Scientist: The target is CcmA, an integral membrane protein involved in cell shape determination, from a Candidatus Manganitrophaceae bacterium.

Target sequence: MARNSGDDMVAFLGKGTTFKGVITYEGAIRIDGKMEGEIISLGDLVIGESASIDAKISVGSIICGGKINGDLQASKKIHLLSKSTISGSLNTPRLIIDEGVSFNGHCEMKTPSPNIADPS

Starting minibinder: SFRYGPVPPEMQATAREALAEAGIRVVEEIRFERIEDLDRGLTYIEIEFTVEQDGRPPTNELILRAKTPEQVRRYIAILRGQ

Computed backbone of the complex, before any changes:
């Protein structure tokens, strides 16, 4: 059994893969392919440069180097890497935007409701 | 390897003007730092601040890395949509 509530990377959707549906996981997942639907976790999400995501995302942290269209919620942070393209909304307590990011949309800076069933 | 330096006053003014136009209140001093990434031959400014939200204090930390005043304005404009 891996330490820190799982392995560094528990799943990988490779380039050329297309997924439609709901992804749930523990630990970290990397997506290099196309994803439509929902991504739900307390863990980490890494989006590669070749990825195209059209999803509602609610995770612990996001590191994005690819294209995302949708609503992104991260309870810890969102880090947008250079050359990434983001359309839609962001909600996170910590946002890092590297030089060269293309963003079309809005950032909601309120803290998401993390591991509590309802807001206090 | 990195080299650090001051950010031109006009760029600092651009950031403050963009924040004011977006209606964003910051909690503490805005940190400005020019960064030279010598390994990549890349120079940019880093703007770090914490946004005040509706009088309650969840801490919302922003780090924006930009080369031009237009990028600074564009990235800060994203925050207007809350």

Colleague: All the structures and binding outcomes here are computed predictions, not assay measurements.

Scientist: What does Arg65Gly do to the binder?

Colleague: Predicted binding is far weaker, and the variant has no reliable placement on the target. Arg65, in the loop after binder strand 4, makes backbone hydrogen bonds to target Ile97 and Glu99 and a salt bridge to target Asp98. Glycine removes that positive charge with nothing to replace it, which may explain the loss.

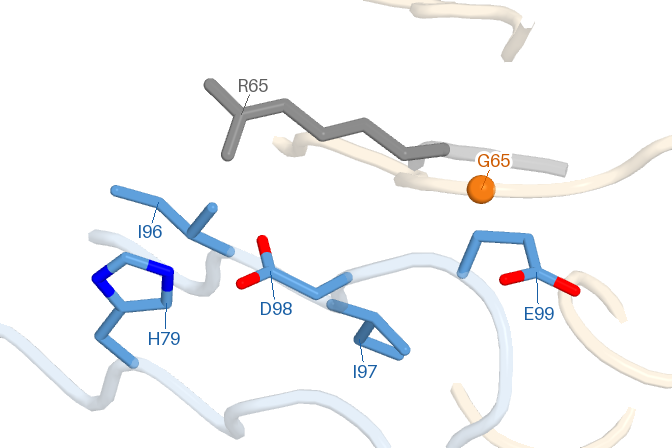
Arg65Gly laid onto the starting pose near target Asp98 and Glu99, with the old side chain gray, the new one orange and target residues blue. Dashes in these pictures mark polar contacts in a single prediction; only those that persist from model to model count as bonds in the text.

Scientist: And Leu79Lys, on binder strand 5?

Colleague: It is predicted to bind much more weakly, again with an uncertain pose. Leu79 rests against target Cys107 and Met109, a nonpolar patch that probably accommodates a charged group poorly.

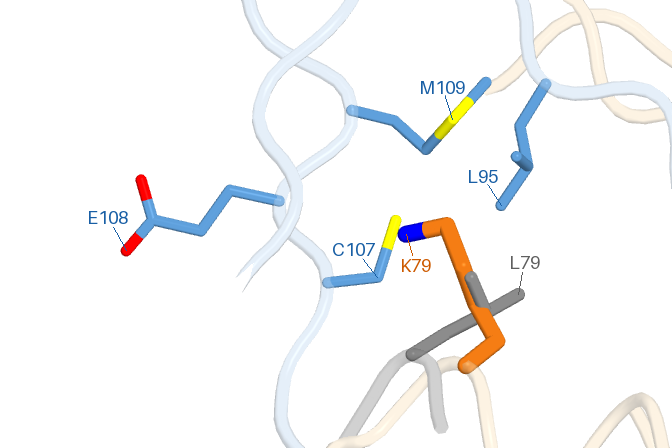
Leu79Lys beside target Cys107 and Met109.

Scientist: What about Arg56Lys+Thr59Ile+Tyr75Phe?

Colleague: The modelled interaction gets much weaker. Binder positions 56 and 59, on strand 4, have little target contact before or after. Tyr75, on helix 2, lies against target Ile97 and Val101 and hydrogen-bonds to the backbone of Gly100 and Val101. Phenylalanine keeps only the Ile97 contact, so the missing hydroxyl is a likely cause, though it isn't isolated.

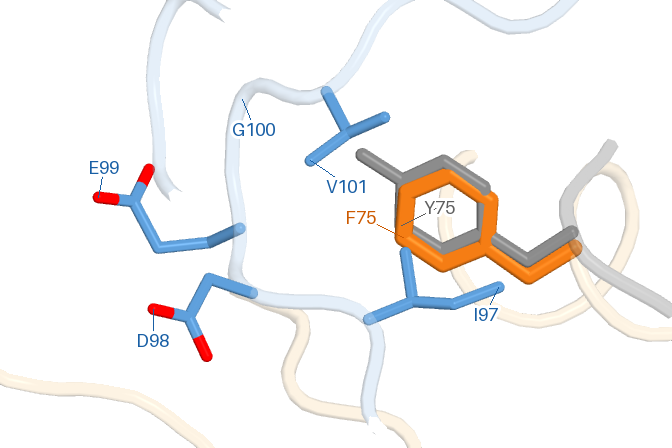
Tyr75Phe near target Ile97, Gly100 and Val101.

Scientist: How does Asn60Gln+Arg65Gly+Tyr75Lys fare?

Colleague: It is predicted to bind far worse, with no dependable pose. It lengthens the strand 4 residue that touches target Met109, and removes both the binder's Arg65 charge and its Tyr75 ring. Arg65Gly is damaging alone in this design, so we learn little about the other substitutions.

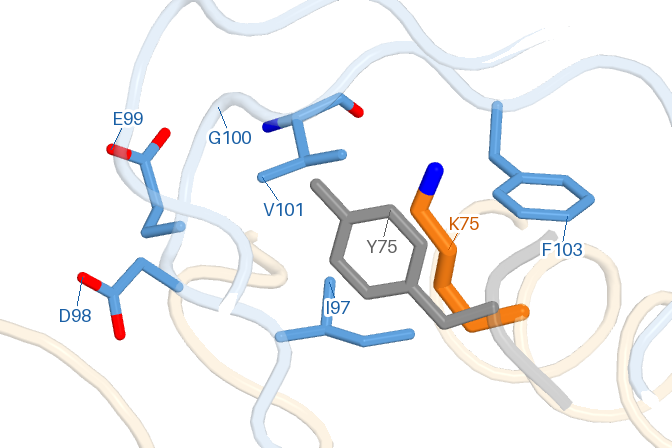
Tyr75Lys laid onto the starting pose near target Ile97 and Val101.

Scientist: What happens with Arg65Gln?

Colleague: Predicted binding is weaker. Glutamine preserves the backbone pairing and the packing against target Asp98 and Glu99, and adds a hydrogen bond to the Glu99 backbone. Being neutral, it loses the salt bridge, which suggests this acidic loop favors a positive partner.

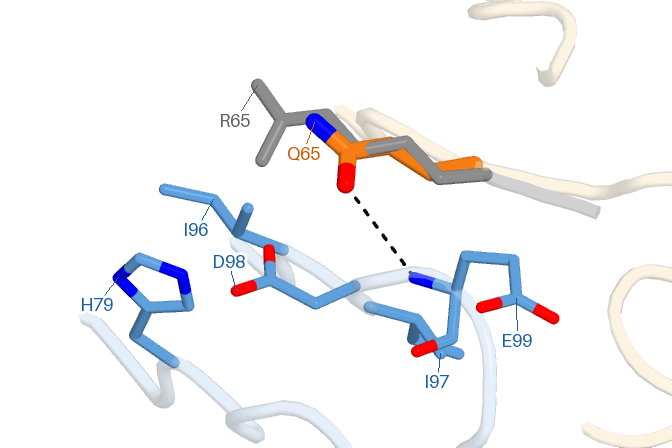
Arg65Gln beside target Asp98 and Glu99.

Scientist: And Leu42Ala+Arg65Ala+Gly81Arg?

Colleague: The modelled interaction is far weaker, and its geometry is uncertain. Binder Leu42, on strand 3, only grazes target Glu99, as the tail residue Gly81 does His106 and Cys107. Losing Arg65's bridge to target Asp98 is the most plausible contributor.

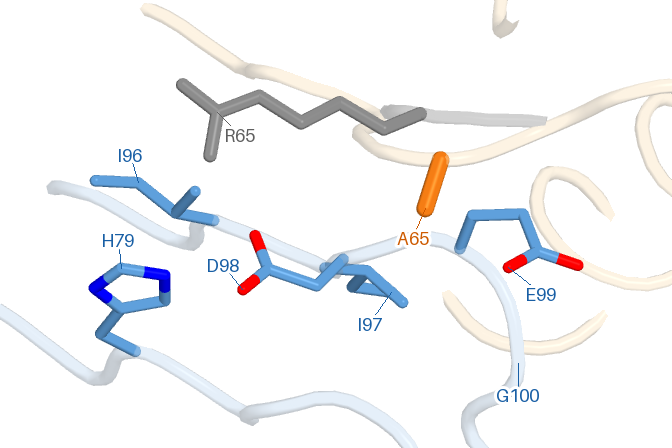
Arg65Ala laid onto the starting pose near target Asp98 and Glu99.

Scientist: What comes of Asn60Glu+Leu64Glu+Tyr75Phe?

Colleague: Much weaker predicted binding, without a trustworthy pose. Binder positions 60 and 64, both on strand 4, face target Met109 and Ile97. Charges probably suit those hydrophobic neighbors badly, and the Tyr75 hydroxyl disappears as well.

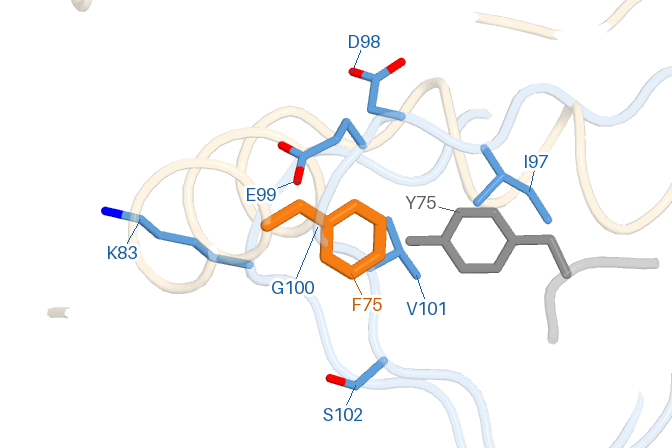
Tyr75Phe laid onto the starting pose near target Ile97, Gly100 and Val101.

Scientist: What about Asn60Leu?

Colleague: It is predicted to bind more tightly and becomes the current lead. Asparagine touches only target Met109, whereas leucine also reaches Thr92, Pro93 and Arg94. A nonpolar side chain seems to fill the space between proline and methionine better, even though binder Arg65 stops resting against target Glu99.

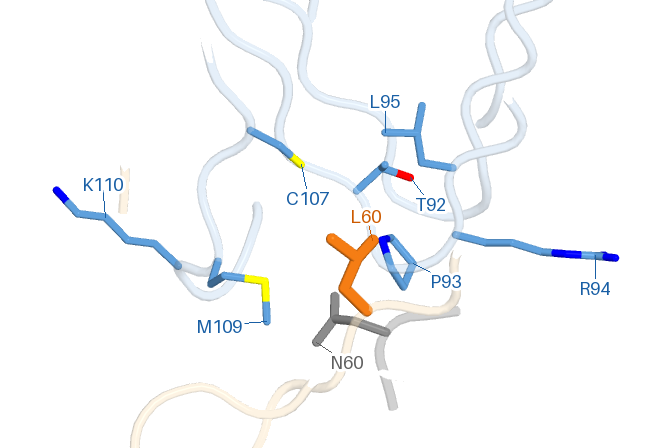
Asn60Leu among target Thr92, Pro93, Arg94 and Met109.

Scientist: On that lead, what does Gln53Ala+Tyr75Asp+Gly81Ser do?

Colleague: The modelled interaction gets weaker. Ala53, on binder strand 3, sits closer against target Met109, and binder Arg40 gains a salt bridge to target Glu99, while Ser81 has no lasting contact. Asp75, however, only brushes target Ile97. Trading the tyrosine ring for a short acid beside an acidic loop may outweigh the gains.

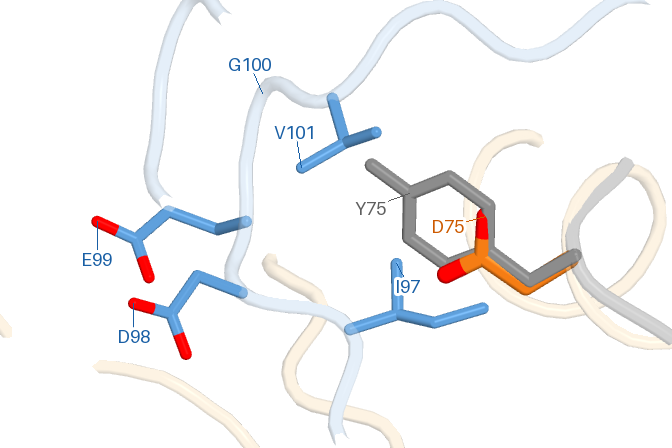
Tyr75Asp near target Ile97, Asp98 and Glu99.

Scientist: And Leu42Lys+Pro58Arg+Arg65Gly?

Colleague: Predicted binding is stronger, so this is now the current lead. Gly65 keeps only the backbone bond to target Ile97, but binder Lys42 takes over the salt bridge to target Asp98 and hydrogen-bonds to Ser82. Binder Tyr44 also hydrogen-bonds to Asp98. These new partners may be why glycine is now tolerated.

On strand 4, Arg58 gives up proline's contact with target Lys110 and merely skims Thr111, whose backbone now bonds to binder Gln53. Binder Leu60 and Val51 lose some packing. No single substitution can take the credit.

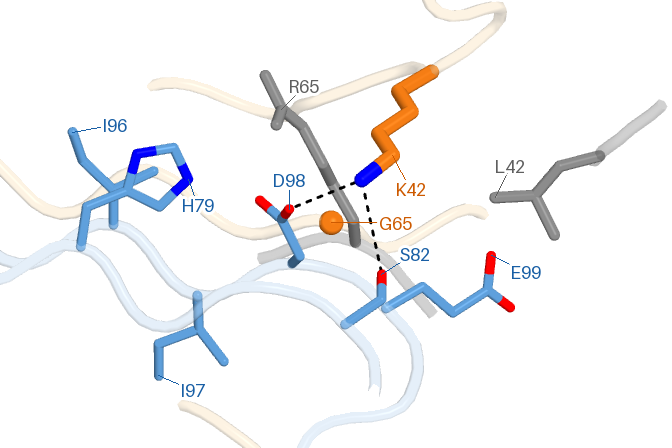
Arg65Gly and Leu42Lys near target Ser82 and Asp98.

Scientist: How does Lys42Arg+Leu79His+Arg80Lys compare?

Colleague: It is predicted to bind worse. Arg42 still bridges to target Asp98 but loses Ser82. On binder strand 5, His79 keeps target Met109 but not Cys107, while Lys80 loses arginine's backbone pairing with Cys107 and most of its contact with His106. A loosened strand 5 may be part of the cost.

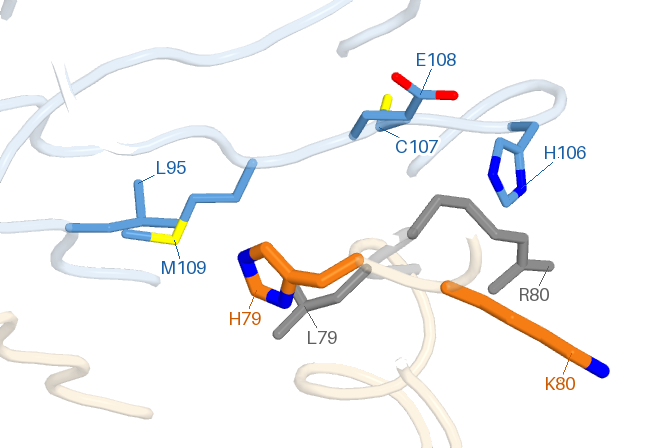
Leu79His and Arg80Lys beside target His106, Cys107 and Met109.

Scientist: What about Glu61Gln+Gly65Met+Gln71Asp?

Colleague: Predicted binding is weaker. Gln61, on binder strand 4, keeps its backbone pairing with target Pro93 and Leu95, but the salt bridge to Arg94 becomes a hydrogen bond. Asp71, on helix 2, loses glutamine's bond to target Glu99 and may repel it. Met65 adds contact with Asp98 and Glu99, yet the combination still falls short.

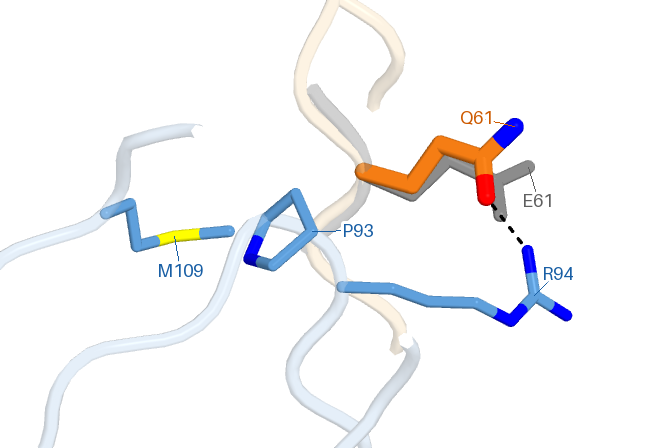
Glu61Gln beside target Pro93 and Arg94.

Scientist: And Glu61Leu+Gly65Ser+Gln82Phe?

Colleague: This variant is predicted to bind far more weakly. Leu61 lies against target Arg94 without a salt bridge, Ser65 presses against target Asp98 and Glu99, and the previously unengaged terminal position 82 now touches target Met109. Either the lost charge pair or crowding at the acidic loop could contribute.

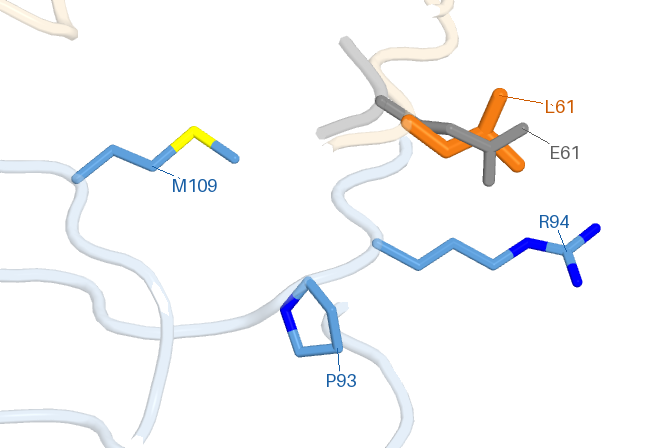
Glu61Leu beside target Pro93 and Arg94.

Scientist: What does Phe49His+Ile63Leu+Tyr75Leu give?

Colleague: A much weaker modelled interaction. His49, on binder strand 3, loses phenylalanine's packing against target Met109. In the current lead, Tyr75 covers target Ile97 and hydrogen-bonds to the Asp98 backbone, but leucine hardly reaches either, and binder Leu64 loses Ile97 too. Leu63, on strand 4, retains its backbone pairing and contact with target Ile96, so the other two substitutions look more responsible.

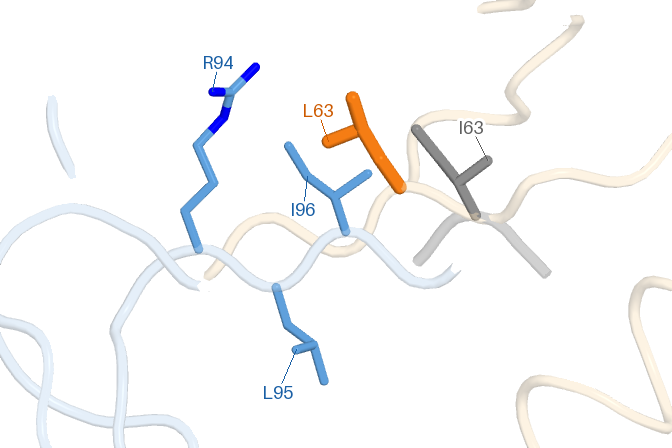
Ile63Leu beside target Leu95 and Ile96.

Scientist: What happens with Glu21Asp+Arg34Leu+Gln53Glu?

Colleague: Predicted binding is about the same, and the current lead stays. Binder positions 21, on helix 1, and 34, on strand 2, make no stable target contact either way. Gln53 hydrogen-bonds to the backbone of target Met109 and Thr111. Glutamate concentrates on Thr111, while binder Arg58 picks up the Met109 bond, which may balance the exchange.

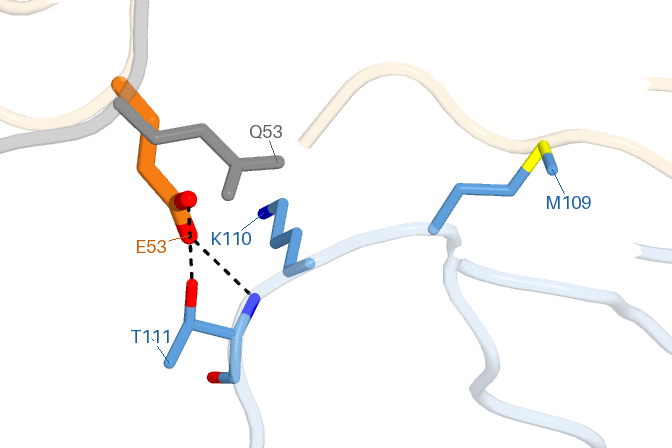
Gln53Glu near target Met109, Lys110 and Thr111.

Scientist: And Lys67Asn, in the binder loop before helix 2?

Colleague: The modelled interaction is essentially unchanged, so it isn't carried forward. Asparagine gives up the salt bridge to target Glu99, and binder Lys42 loses its bridge to target Asp98 as well. The contacts don't explain why this costs so little, but they caution against treating each salt bridge as essential.

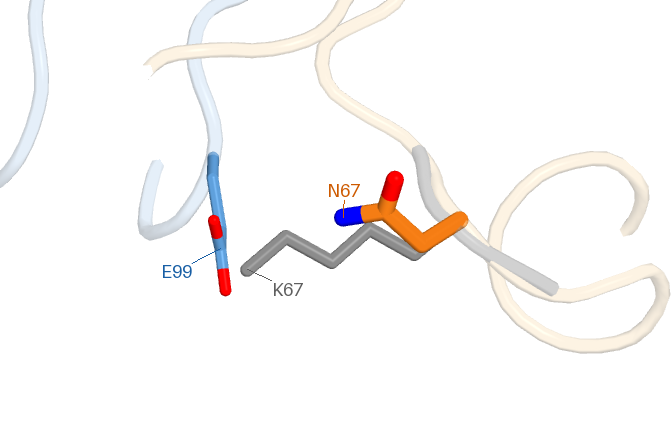
Lys67Asn beside target Glu99.

Scientist: What about Arg58Lys+Glu61Trp+Ile63Glu?

Colleague: It is predicted to bind about as well, and the current lead stands. Trp61 lies against target Arg94 without a salt bridge, but binder Glu63 and Glu46 both form one, so the negative partner can apparently move. Backbone pairing persists, Lys58 settles against target Thr111, and Lys42 again loses its bridge to target Asp98.

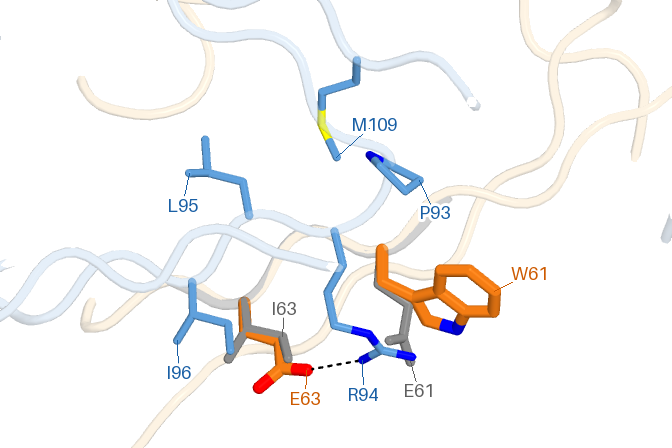
Glu61Trp and Ile63Glu around target Arg94, Leu95 and Ile96.

Scientist: How does Gln53Met fare?

Colleague: Predicted binding gets weaker. Methionine still touches target Lys110 but loses the hydrogen bonds to the Met109 and Thr111 backbone. It is similar in size to glutamine, so the polar tip seems to be what matters in this lead.

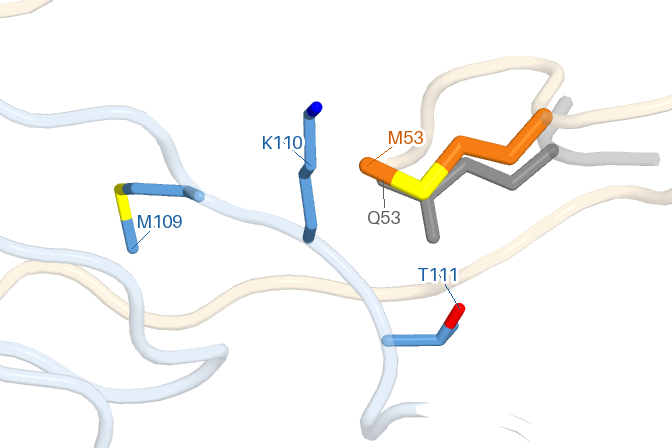
Gln53Met near target Met109, Lys110 and Thr111.

Scientist: And Gly65His?

Colleague: It is predicted to bind far worse. Histidine keeps the backbone bond to target Ile97 and adds contact with Asp98 and Glu99, so no lost contact explains the drop. With binder Lys42 and Tyr44 now around Asp98, a side chain here may crowd the site, or the loop may need glycine's flexibility. Either would fit the methionine and serine variants.

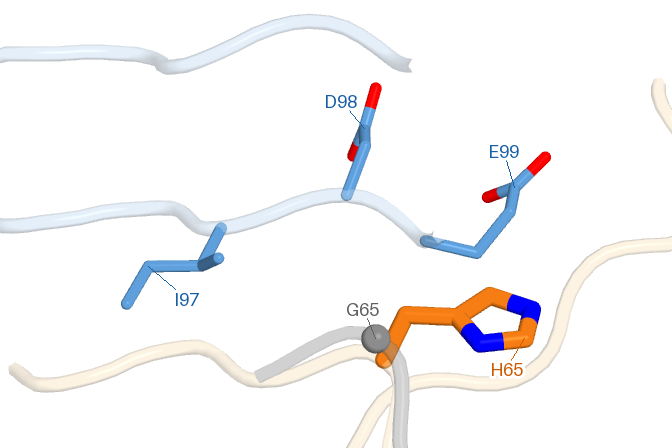
Gly65His beside target Ile97, Asp98 and Glu99.

Scientist: Which design is best overall?

Colleague: The one carrying Leu42Lys+Pro58Arg+Asn60Leu+Arg65Gly. It is predicted to bind better than the starting design, with a confidently modelled interface.

Final sequence: SFRYGPVPPEMQATAREALAEAGIRVVEEIRFERIEDLDRGKTYIEIEFTVEQDGRPRTLELILGAKTPEQVRRYIAILRGQ

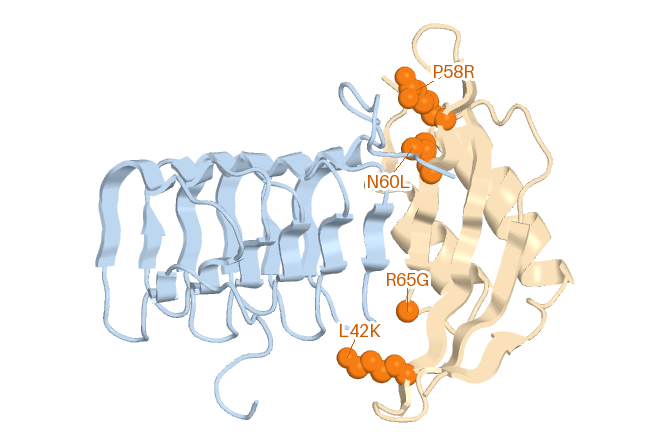
The whole final complex, with the target pale blue, the binder pale orange and the side chains that differ from the start as orange spheres.

Scientist: What does this target want from a binder?

Colleague: The predictions favor backbone pairing on two fronts: binder residues 61 to 65 along target Pro93, Leu95 and Ile97, and binder Ile78 and Arg80 with target Cys107. Around these, they favor hydrophobic side chains: binder Phe49, Leu60 and Leu79 against target Met109, Leu62 against Leu95, Leu64 against Ile97, and Ile78 against Phe103. Binder Tyr75 offers both a ring for target Ile97 and a hydroxyl for the loop backbone, and every variant replacing it has weaker predicted binding, though always alongside other substitutions.

At the edges, they favor an acid near target Arg94, a hydrogen-bonding side chain at binder position 53, and positive or polar partners for target Asp98 and Glu99. Asp98 can be served by binder Arg65, or by Lys42 and Tyr44 with glycine at 65. They disfavor charges against the hydrophobic patches, removing Arg65 without another partner for Asp98, and refilling position 65 once Lys42 and Tyr44 are in place.